# Reviewing a helical minibinder against a Marinilabiliaceae polyketide cyclase family protein

A lone tryptophan sat in a loop of this binding site, among many phenylalanines and leucines. The target was a Marinilabiliaceae protein of the polyketide cyclase / dehydrase and lipid transport family.

Target sequence: MTRFESEIKDVNQPASAIYQVLSNFDNFDHLLPEDKISNWQSFGDSCRFEVVGLGQFGLKIVNKDADKMVKYTADGSVPFNFFLWVQLKEIDSSTTKIKVTLDADLNPMLKMVASGPLKKFVGLLAEAIASHTY

The binder was a two-helix, 65-residue minibinder that began as: DEEEEEIIEEVEEALTQAIQILEEILSNPNASPTTIMAAFIIYLAALERLRRALRRAEEEEEEED

The predicted pose of the binder on its target:
Amino acid sequence: MTRFESEIKDVNQPASAIYQVLSNFDNFDHLLPEDKISNWQSFGDSCRFEVVGLGQFGLKIVNKDADKMVKYTADGSVPFNFFLWVQLKEIDSSTTKIKVTLDADLNPMLKMVASGPLKKFVGLLAEAIASHTY
Amino acid sequence: DEEEEEIIEEVEEALTQAIQILEEILSNPNASPTTIMAAFIIYLAALERLRRALRRAEEEEEEED
Repeated sequence: MTRFESEIKDVNQPASAIYQVLSNFDNFDHLLPEDKISNWQSFGDSCRFEVVGLGQFGLKIVNKDADKMVKYTADGSVPFNFFLWVQLKEIDSSTTKIKVTLDADLNPMLKMVASGPLKKFVGLLAEAIASHTY
Repeated sequence: DEEEEEIIEEVEEALTQAIQILEEILSNPNASPTTIMAAFIIYLAALERLRRALRRAEEEEEEED
């Protein structure tokens, strides 16, 4: 497994507010690139959607630890096995630290091509979680 | 040969498109967690096309021997 980690981000929210969004796809914002993704469906612990020309993909939650961690994996066919998780540590009633981690089972070719973009993705996800309106 | 080139061109277009989507998201400081996760999935879909195209090219080479 190849591991990518974000920087630790401060979020001006209690851990419970962040966890409630991350632990339920029904609570995610639905701003999607509609020319690339269609038929977004949320089922709470999983989501599904169509990627134009490639078929159906999705995410599912495989582990929850209330107010501390949510772990995701693919729901469907993917080029490599991965786990993506967000760790939360509440500092006080209004501030939480978070970190995003991705473990990906990359062969040498995928590791060469994808490591940069995947590291960037992990950082951007952490930043988006920190700036999201709860 | 011609068929293999068409496959490689399709994969390059898919990767280019996925990168362009990532760049659009990167230029938007207000991108939501959902948007970022969607971009990740689109990028995975492009990588899956690449993996399949490379496997097809390898199989054609083996059959010629």

Structures and outcomes alike were computed, so every effect on binding is a presumably reasonable guess and none was measured. Each design modified the incumbent, the best design so far. Mutated residues belong to the binder, and the residues they touched belong to the target.

## Mutations to Gly34 and Ile38

The first design put glycine in place of Thr34 and isoleucine in place of Ala38, early in helix 2. Thr34 had touched target Phe28, Asp29 and Leu32, hydrogen-bonding to Asp29's backbone, while Ala38 had grazed Leu32 and Ile37.

In our computational screen, the pair was predicted to strengthen binding greatly, and it became the incumbent. Gly34 only brushed Phe28, but Ile38 reached Leu32, Ile37, Trp40 and Phe49. Filling that hydrophobic patch probably outweighed the lost bond, though neither mutation was tested alone.

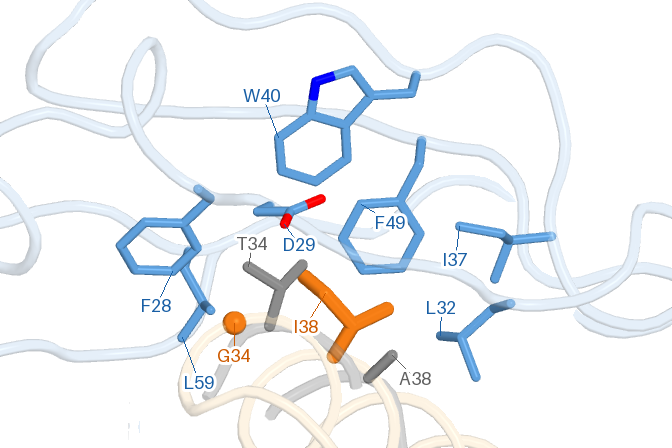
Gly34 and Ile38 (orange, old side chains gray) near target Phe28, Trp40 and Phe49 (blue). In every panel, a dashed line is a polar contact in that particular model; the text goes by what most predictions agree on, which may be fewer bonds.

## Mutations to Leu24 and Gly37

Leucine went in place of helix 1's Glu24, which had formed a salt bridge with target Lys36, and glycine in place of Met37, which had lain against Phe28, Leu59, Tyr72 and Leu125.

Relative to the incumbent, this made a far poorer predicted binder. Neither new residue held a steady contact. An emptied pocket, a lost charge pair and glycine's tendency to loosen helices could all have contributed.

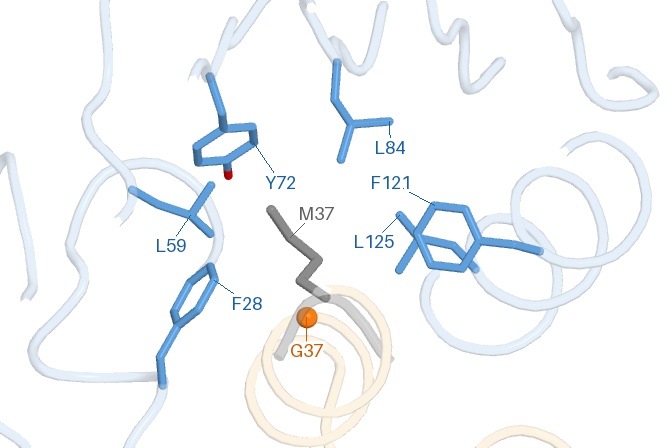
Glycine in place of Met37, with target Phe28, Leu59 and Tyr72.

## Mutations to Tyr25 and Phe36

Tyrosine went in place of Ile25, which had skimmed target Leu124, and phenylalanine in place of Ile36, which had touched Phe121, Leu124 and Leu125.

Following these mutations, the target was expected to be bound worse than by the incumbent. Tyr25 grazed target Pro33, and Phe36 met Leu125 and Ala128, perhaps fitting the target helix less well than compact isoleucine.

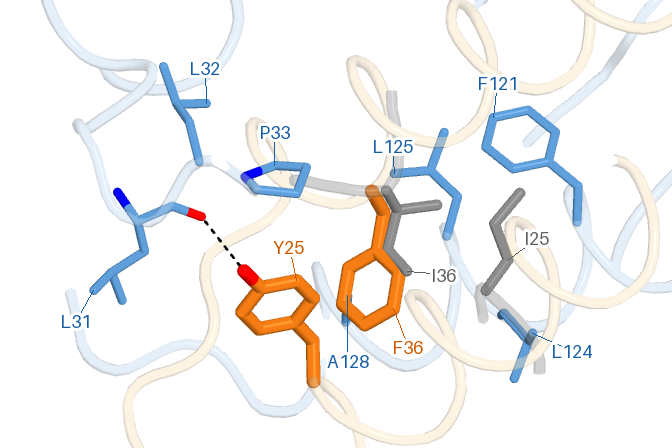
Binder Tyr25 and Phe36 near target Pro33, Leu125 and Ala128.

## Mutations to His32 and Trp47

Histidine went in place of Ser32, a loop residue lightly touching target Asp29, Ala128 and His132, and tryptophan in place of Leu47, which had rested on Pro79.

The screen predicted weaker binding. His32 met Phe28, Leu31 and His132, and Trp47 added Leu110 and Val113, but binder Ile38 lost target Leu32. The bulkier rings may have disturbed existing packing.

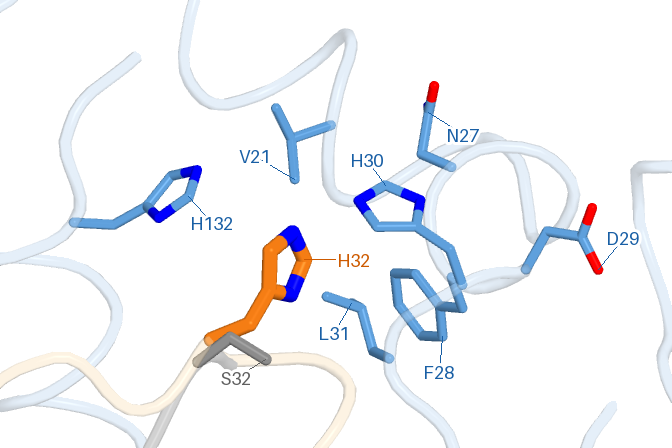
Histidine in place of Ser32, with target Phe28, Leu31 and His132.

## Mutations to Asn32 and Met40

Asparagine in place of the lightly engaged Ser32 came with methionine in place of Phe40, whose ring had sat among target Phe82, Leu102, Leu118 and Phe121.

Against the incumbent, this gave a poorer modelled binder. Asn32 hydrogen-bonded to Leu31's backbone, while Met40 traded Phe82 and Leu118 for Leu84. A flexible chain possibly filled this aromatic pocket less well.

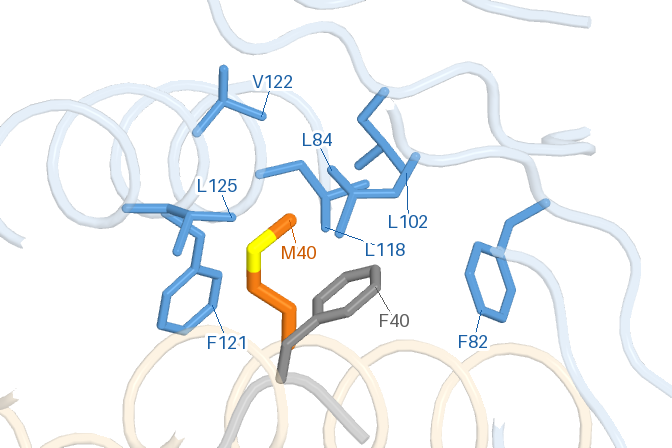
Methionine in place of Phe40, with target Phe82, Leu84 and Phe121.

## Mutations to Gln35 and Trp46

Glutamine went in place of Thr35, which had hydrogen-bonded to target Leu31's backbone, and tryptophan in place of Ala46, which had scarcely reached Leu54.

After these mutations, the target was predicted to be bound better, and both were carried forward. Gln35 kept the Leu31 bond, lay against Asp29 and Leu32, and added a backbone-to-backbone bond with Asp29. Trp46 covered Leu54. Either hold on a target loop could explain the gain.

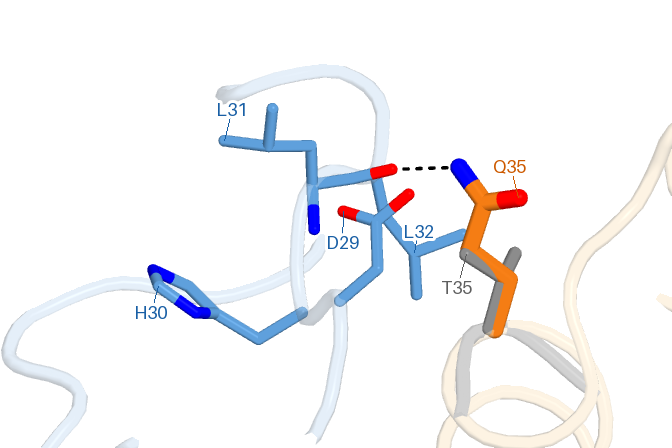
Glutamine in place of Thr35, with target Asp29, Leu31 and Leu32.

## Mutations to Phe25, Trp40 and Ile48

This design put phenylalanine in place of Ile25, tryptophan in place of Phe40 and isoleucine in place of Glu48. Ile25 had brushed target Phe121 and Leu124, Phe40 had filled its pocket, and Glu48 had touched Ser77, Val78 and Pro79.

In the screen, the trio was predicted to weaken binding sharply. Phe25 remained marginal, Trp40 kept all four partners and Ile48 added Phe57, so their contacts explained little. Crowding was one possibility, since binder Gln35 lost its bond to Asp29.

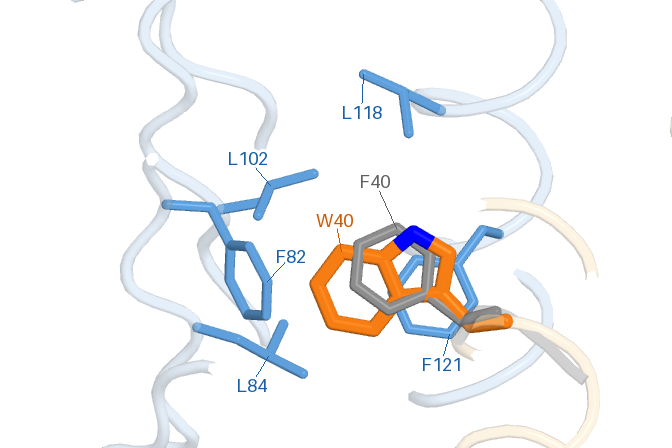
Tryptophan in place of Phe40, with target Phe82, Leu102 and Phe121.

## Mutations to Arg38, Tyr42 and Tyr46

Arginine went in place of Ile38, and tyrosine in place of both Ile42 and Trp46. Ile38 had touched target His30, Leu32, Ile37, Trp40 and Phe49; Ile42 had met Ile37 and Val51; Trp46 had covered Leu54.

The result was a poorer predicted binder than the incumbent. Arg38 retained only Ile37 and Trp40, Tyr42 met Phe49 and Val51, and Tyr46 kept Leu54. A charge in the hydrophobic patch was a plausible cost.

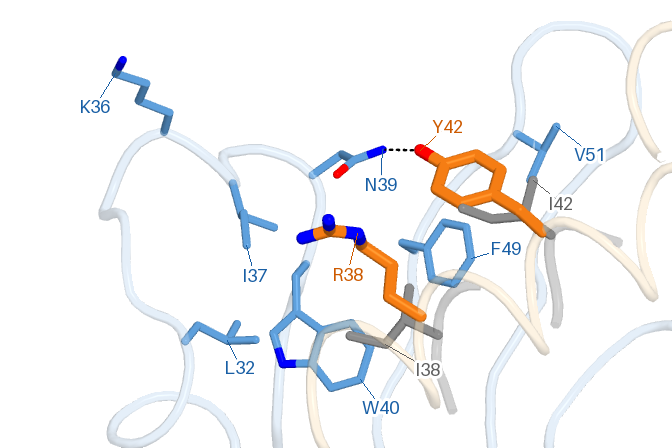
Binder Arg38 and Tyr42 near target Trp40, Phe49 and Val51.

## Mutations to Lys32 and Tyr52

Lysine went in place of the loop's Ser32, and tyrosine in place of Arg52, which had hydrogen-bonded to target Ser77.

Afterward, the target was expected to be bound about as well as by the incumbent, which stayed. Lys32 leaned on Asp29, which serine had only brushed, and Tyr52 found no steady partner. The effects may have been small or offsetting.

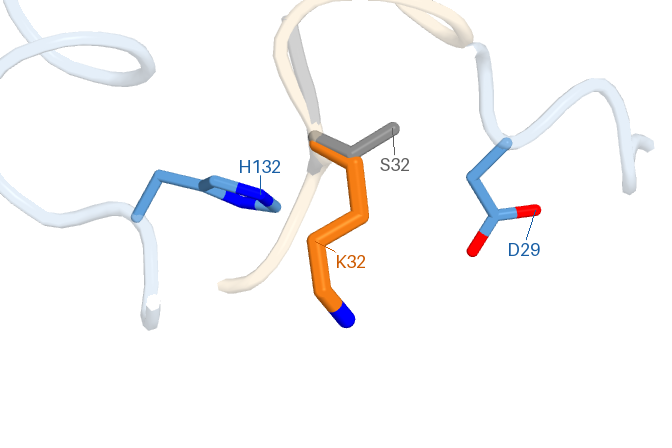
Lysine in place of Ser32, with target Asp29 and His132.

## Mutations to Gln36 and Gln41

Glutamine went in place of both Ile36, which had touched target Leu124 and Leu125, and Ile41, which had touched Phe49, Phe57 and Leu59.

Our screen predicted that binding would weaken. Gln36 kept its partners, while Gln41 lost Phe57 and hydrogen-bonded to Gly58's backbone. One bond probably could not repay stripping water from two amides.

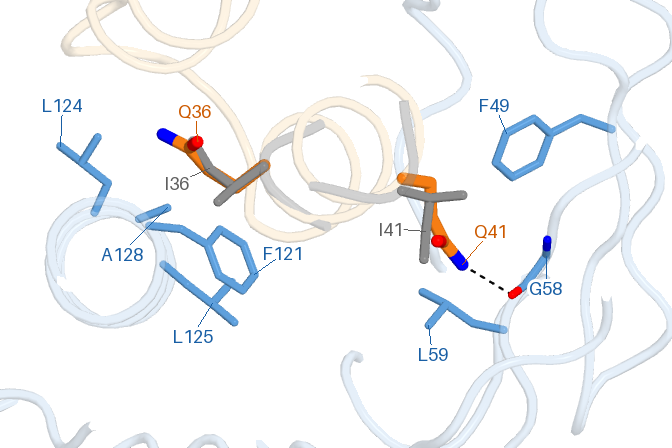
Binder Gln36 and Gln41 near target Gly58, Leu59 and Leu125.

## Mutations to Tyr32 and Tyr46

Tyrosine went in place of both Ser32, still in faint contact, and Trp46, which had covered target Leu54.

Compared with the incumbent, this made a poorer computed binder. Tyr32 met His132 and Tyr46 kept Leu54, but binder Gln35 lost its Asp29 bond. Both designs containing Tyr46 lost that bond, so the loop mutation could not be blamed alone.

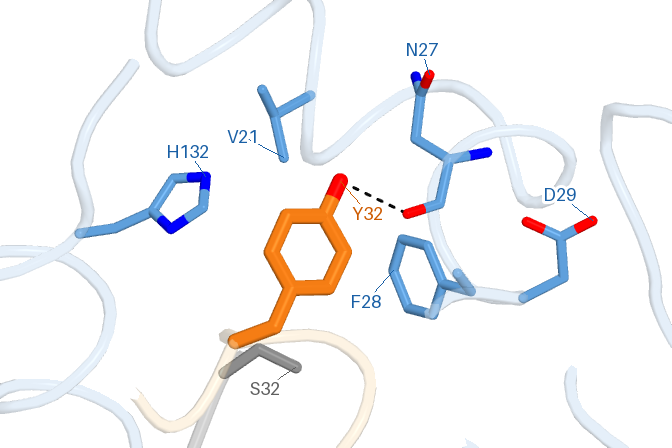
Tyrosine in place of Ser32, with target Asp29 and His132.

## Mutations to Ile44 and Ile47

Isoleucine went in place of both Leu44, which had touched target Val78, Pro79, Phe80 and Phe82, and Leu47, which had touched Pro79 and Leu110.

Following the swaps, the target was predicted to be bound about equally well, and the incumbent remained. Ile44 lost only Val78, while Ile47 skimmed Leu110 and Val113. Similar size and hydrophobicity apparently sufficed.

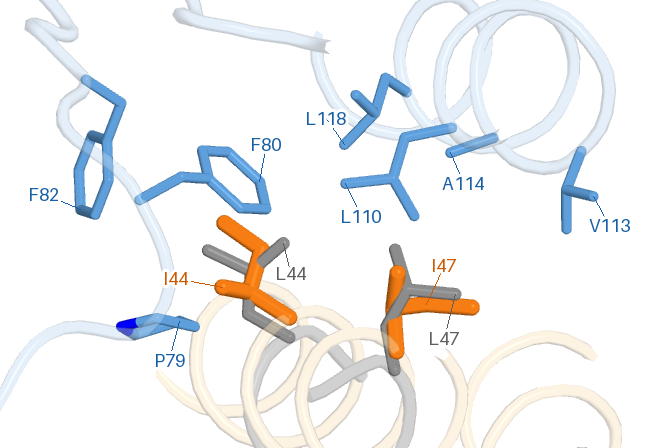
Binder Ile44 and Ile47 near target Pro79, Phe80 and Leu110.

## Mutations to Met26, Gln48 and Lys51

This design put methionine in place of Leu26, glutamine in place of Glu48 and lysine in place of Arg51. Leu26 had touched target Lys120 and Leu124, Glu48 had lain along Ser77 to Pro79, and Arg51 had grazed Pro79 and Met109.

In our screen, the trio was predicted to strengthen binding, and it became the incumbent. Met26 kept only Lys120. Gln48 hydrogen-bonded to Ser77 and Val78's backbone, and Lys51 to Pro79's backbone. Unlike glutamate, glutamine can donate hydrogen bonds, which may have suited this loop, though no mutation was isolated.

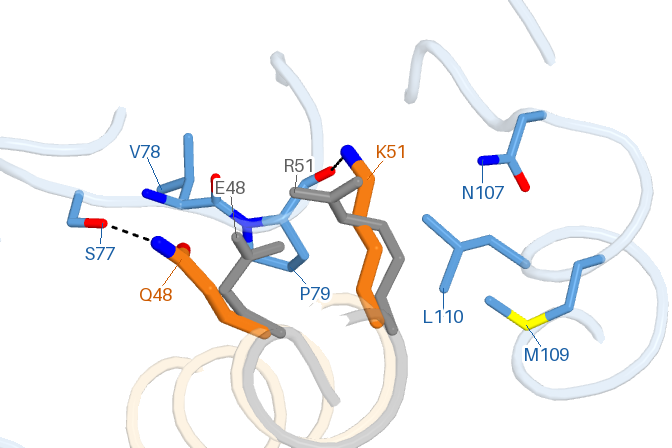
Binder Gln48 and Lys51 near target Ser77, Val78 and Pro79.

## Mutations to Leu36, Ile37 and Met41

Leucine went in place of Ile36, isoleucine in place of Met37 and methionine in place of Ile41. The originals had touched, respectively, target Leu124 and Leu125, the Tyr72 pocket, and Phe49, Phe57 and Leu59.

Relative to the incumbent, these made a poorer predicted binder. Leu36 kept its partners, binder Ile37 lost Leu59, and Met41 exchanged Phe57 for Phe82. All remained hydrophobic, suggesting that shape mattered too.

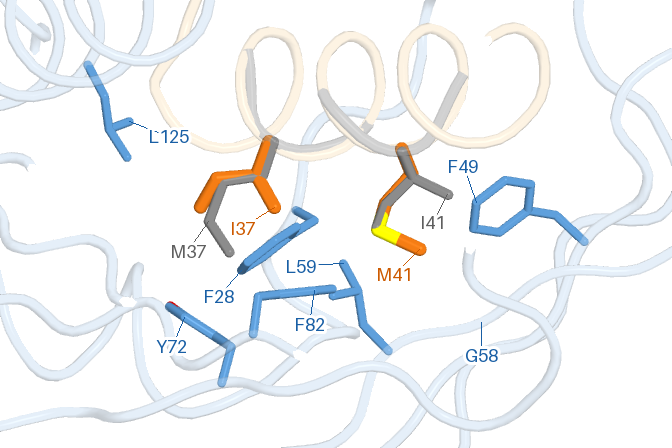
Binder Ile37 and Met41 near target Leu59, Tyr72 and Phe82.

## Mutations to His40 and Lys49

Histidine went in place of the pocket-filling Phe40, and lysine in place of Arg49, which had rested on target Leu54.

With both changes, the target was expected to be bound worse than by the incumbent. Lys49 kept Leu54, but His40 held only Phe82 and Phe121. The smaller, polar ring likely suited the pocket's leucines poorly.

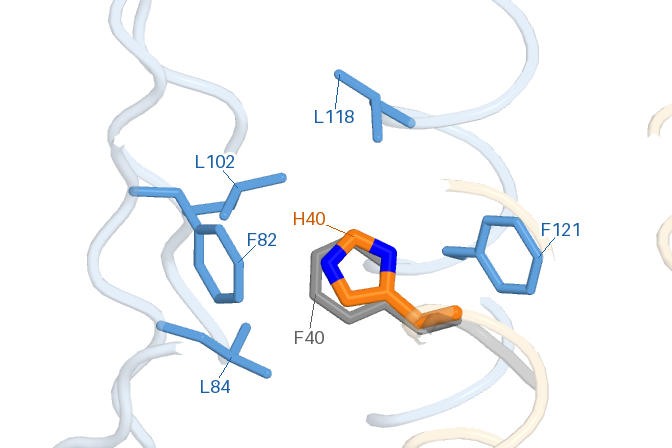
Histidine in place of Phe40, with target Phe82, Leu102 and Leu118.

## Mutations to Leu25 and Leu39

Leucine went in place of both Ile25, which had grazed target Leu124, and Ala39, which had grazed Leu32 and Phe121.

The screen predicted essentially unchanged binding, so the incumbent stayed. Leu25 remained marginal and Leu39 settled against Leu32, a gain perhaps offset when binder Gln48 lost its Val78 bond.

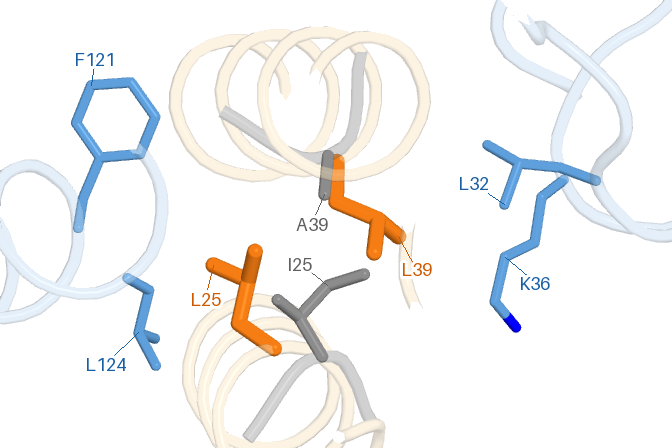
Binder Leu25 and Leu39 near target Leu32 and Leu124.

## Mutations to Val32 and Glu44

Valine went in place of the loosely contacting Ser32, and glutamate in place of Leu44, which had touched target Pro79, Phe80 and Phe82.

This made a poorer modelled binder than the incumbent. Val32 met Leu31 and His132, while binder Gln35 lost Asp29 and Leu32. Glu44 kept leucine's nonpolar neighbours, probably an unfavorable setting for a charge.

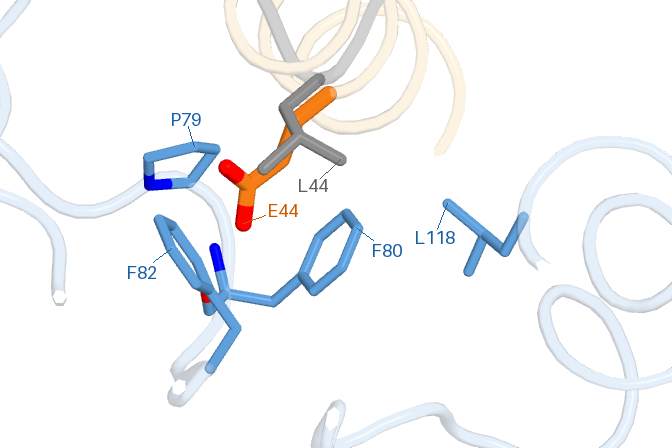
Glutamate in place of Leu44, with target Pro79, Phe80 and Phe82.

## Mutations to Met41, Ser44 and Phe45

Methionine went in place of Ile41, serine in place of Leu44 and phenylalanine in place of Ala45. Ile41 had touched target Phe49, Phe57 and Leu59; Leu44 had met Pro79, Phe80 and Phe82; Ala45 had adjoined Val51 and Phe57.

Following these mutations, the target was predicted to be bound far worse than by the incumbent. Met41 again traded Phe57 for Phe82, Ser44 lost Phe82, and Phe45 met Leu54 and Phe57. Shrinking one side chain while enlarging its neighbour may have unseated the helix.

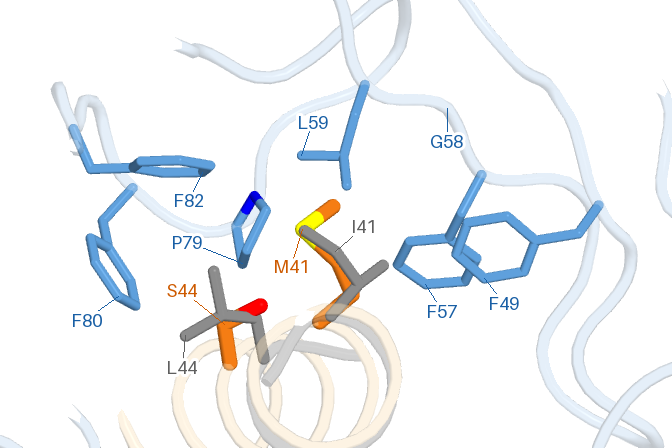
Binder Met41 and Ser44 near target Phe57, Phe80 and Phe82.

## The overall best design and what the target favored

The best design carried Met26, Gly34, Gln35, Ile38, Trp46, Gln48 and Lys51. It was predicted to bind far better than the start, through a confidently modelled interface.

Final sequence: DEEEEEIIEEVEEALTQAIQILEEIMSNPNASPGQIMIAFIIYLAWLQRLKRALRRAEEEEEEED

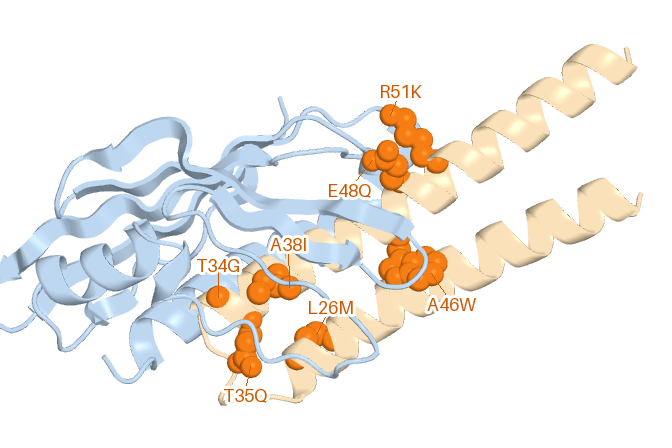
The final complex, with the target pale blue, the binder pale orange and mutated side chains as orange spheres.

The predictions favored a closely fitted hydrophobic face on binder helix 2: methionine at 37, isoleucine at 38 and 41, phenylalanine at 40, and leucine or isoleucine at 44. Around it, they favored isoleucine at 36, tryptophan at 46, and hydrogen-bonding residues facing the target's loops, namely glutamine at 35 and 48 and lysine at 51.

They disfavored designs with charged or polar residues in that core, glycine at 37, bulk at 45, or methionine, tryptophan or histidine at 40. Because mutations always came in groups, each positional preference remained an inference.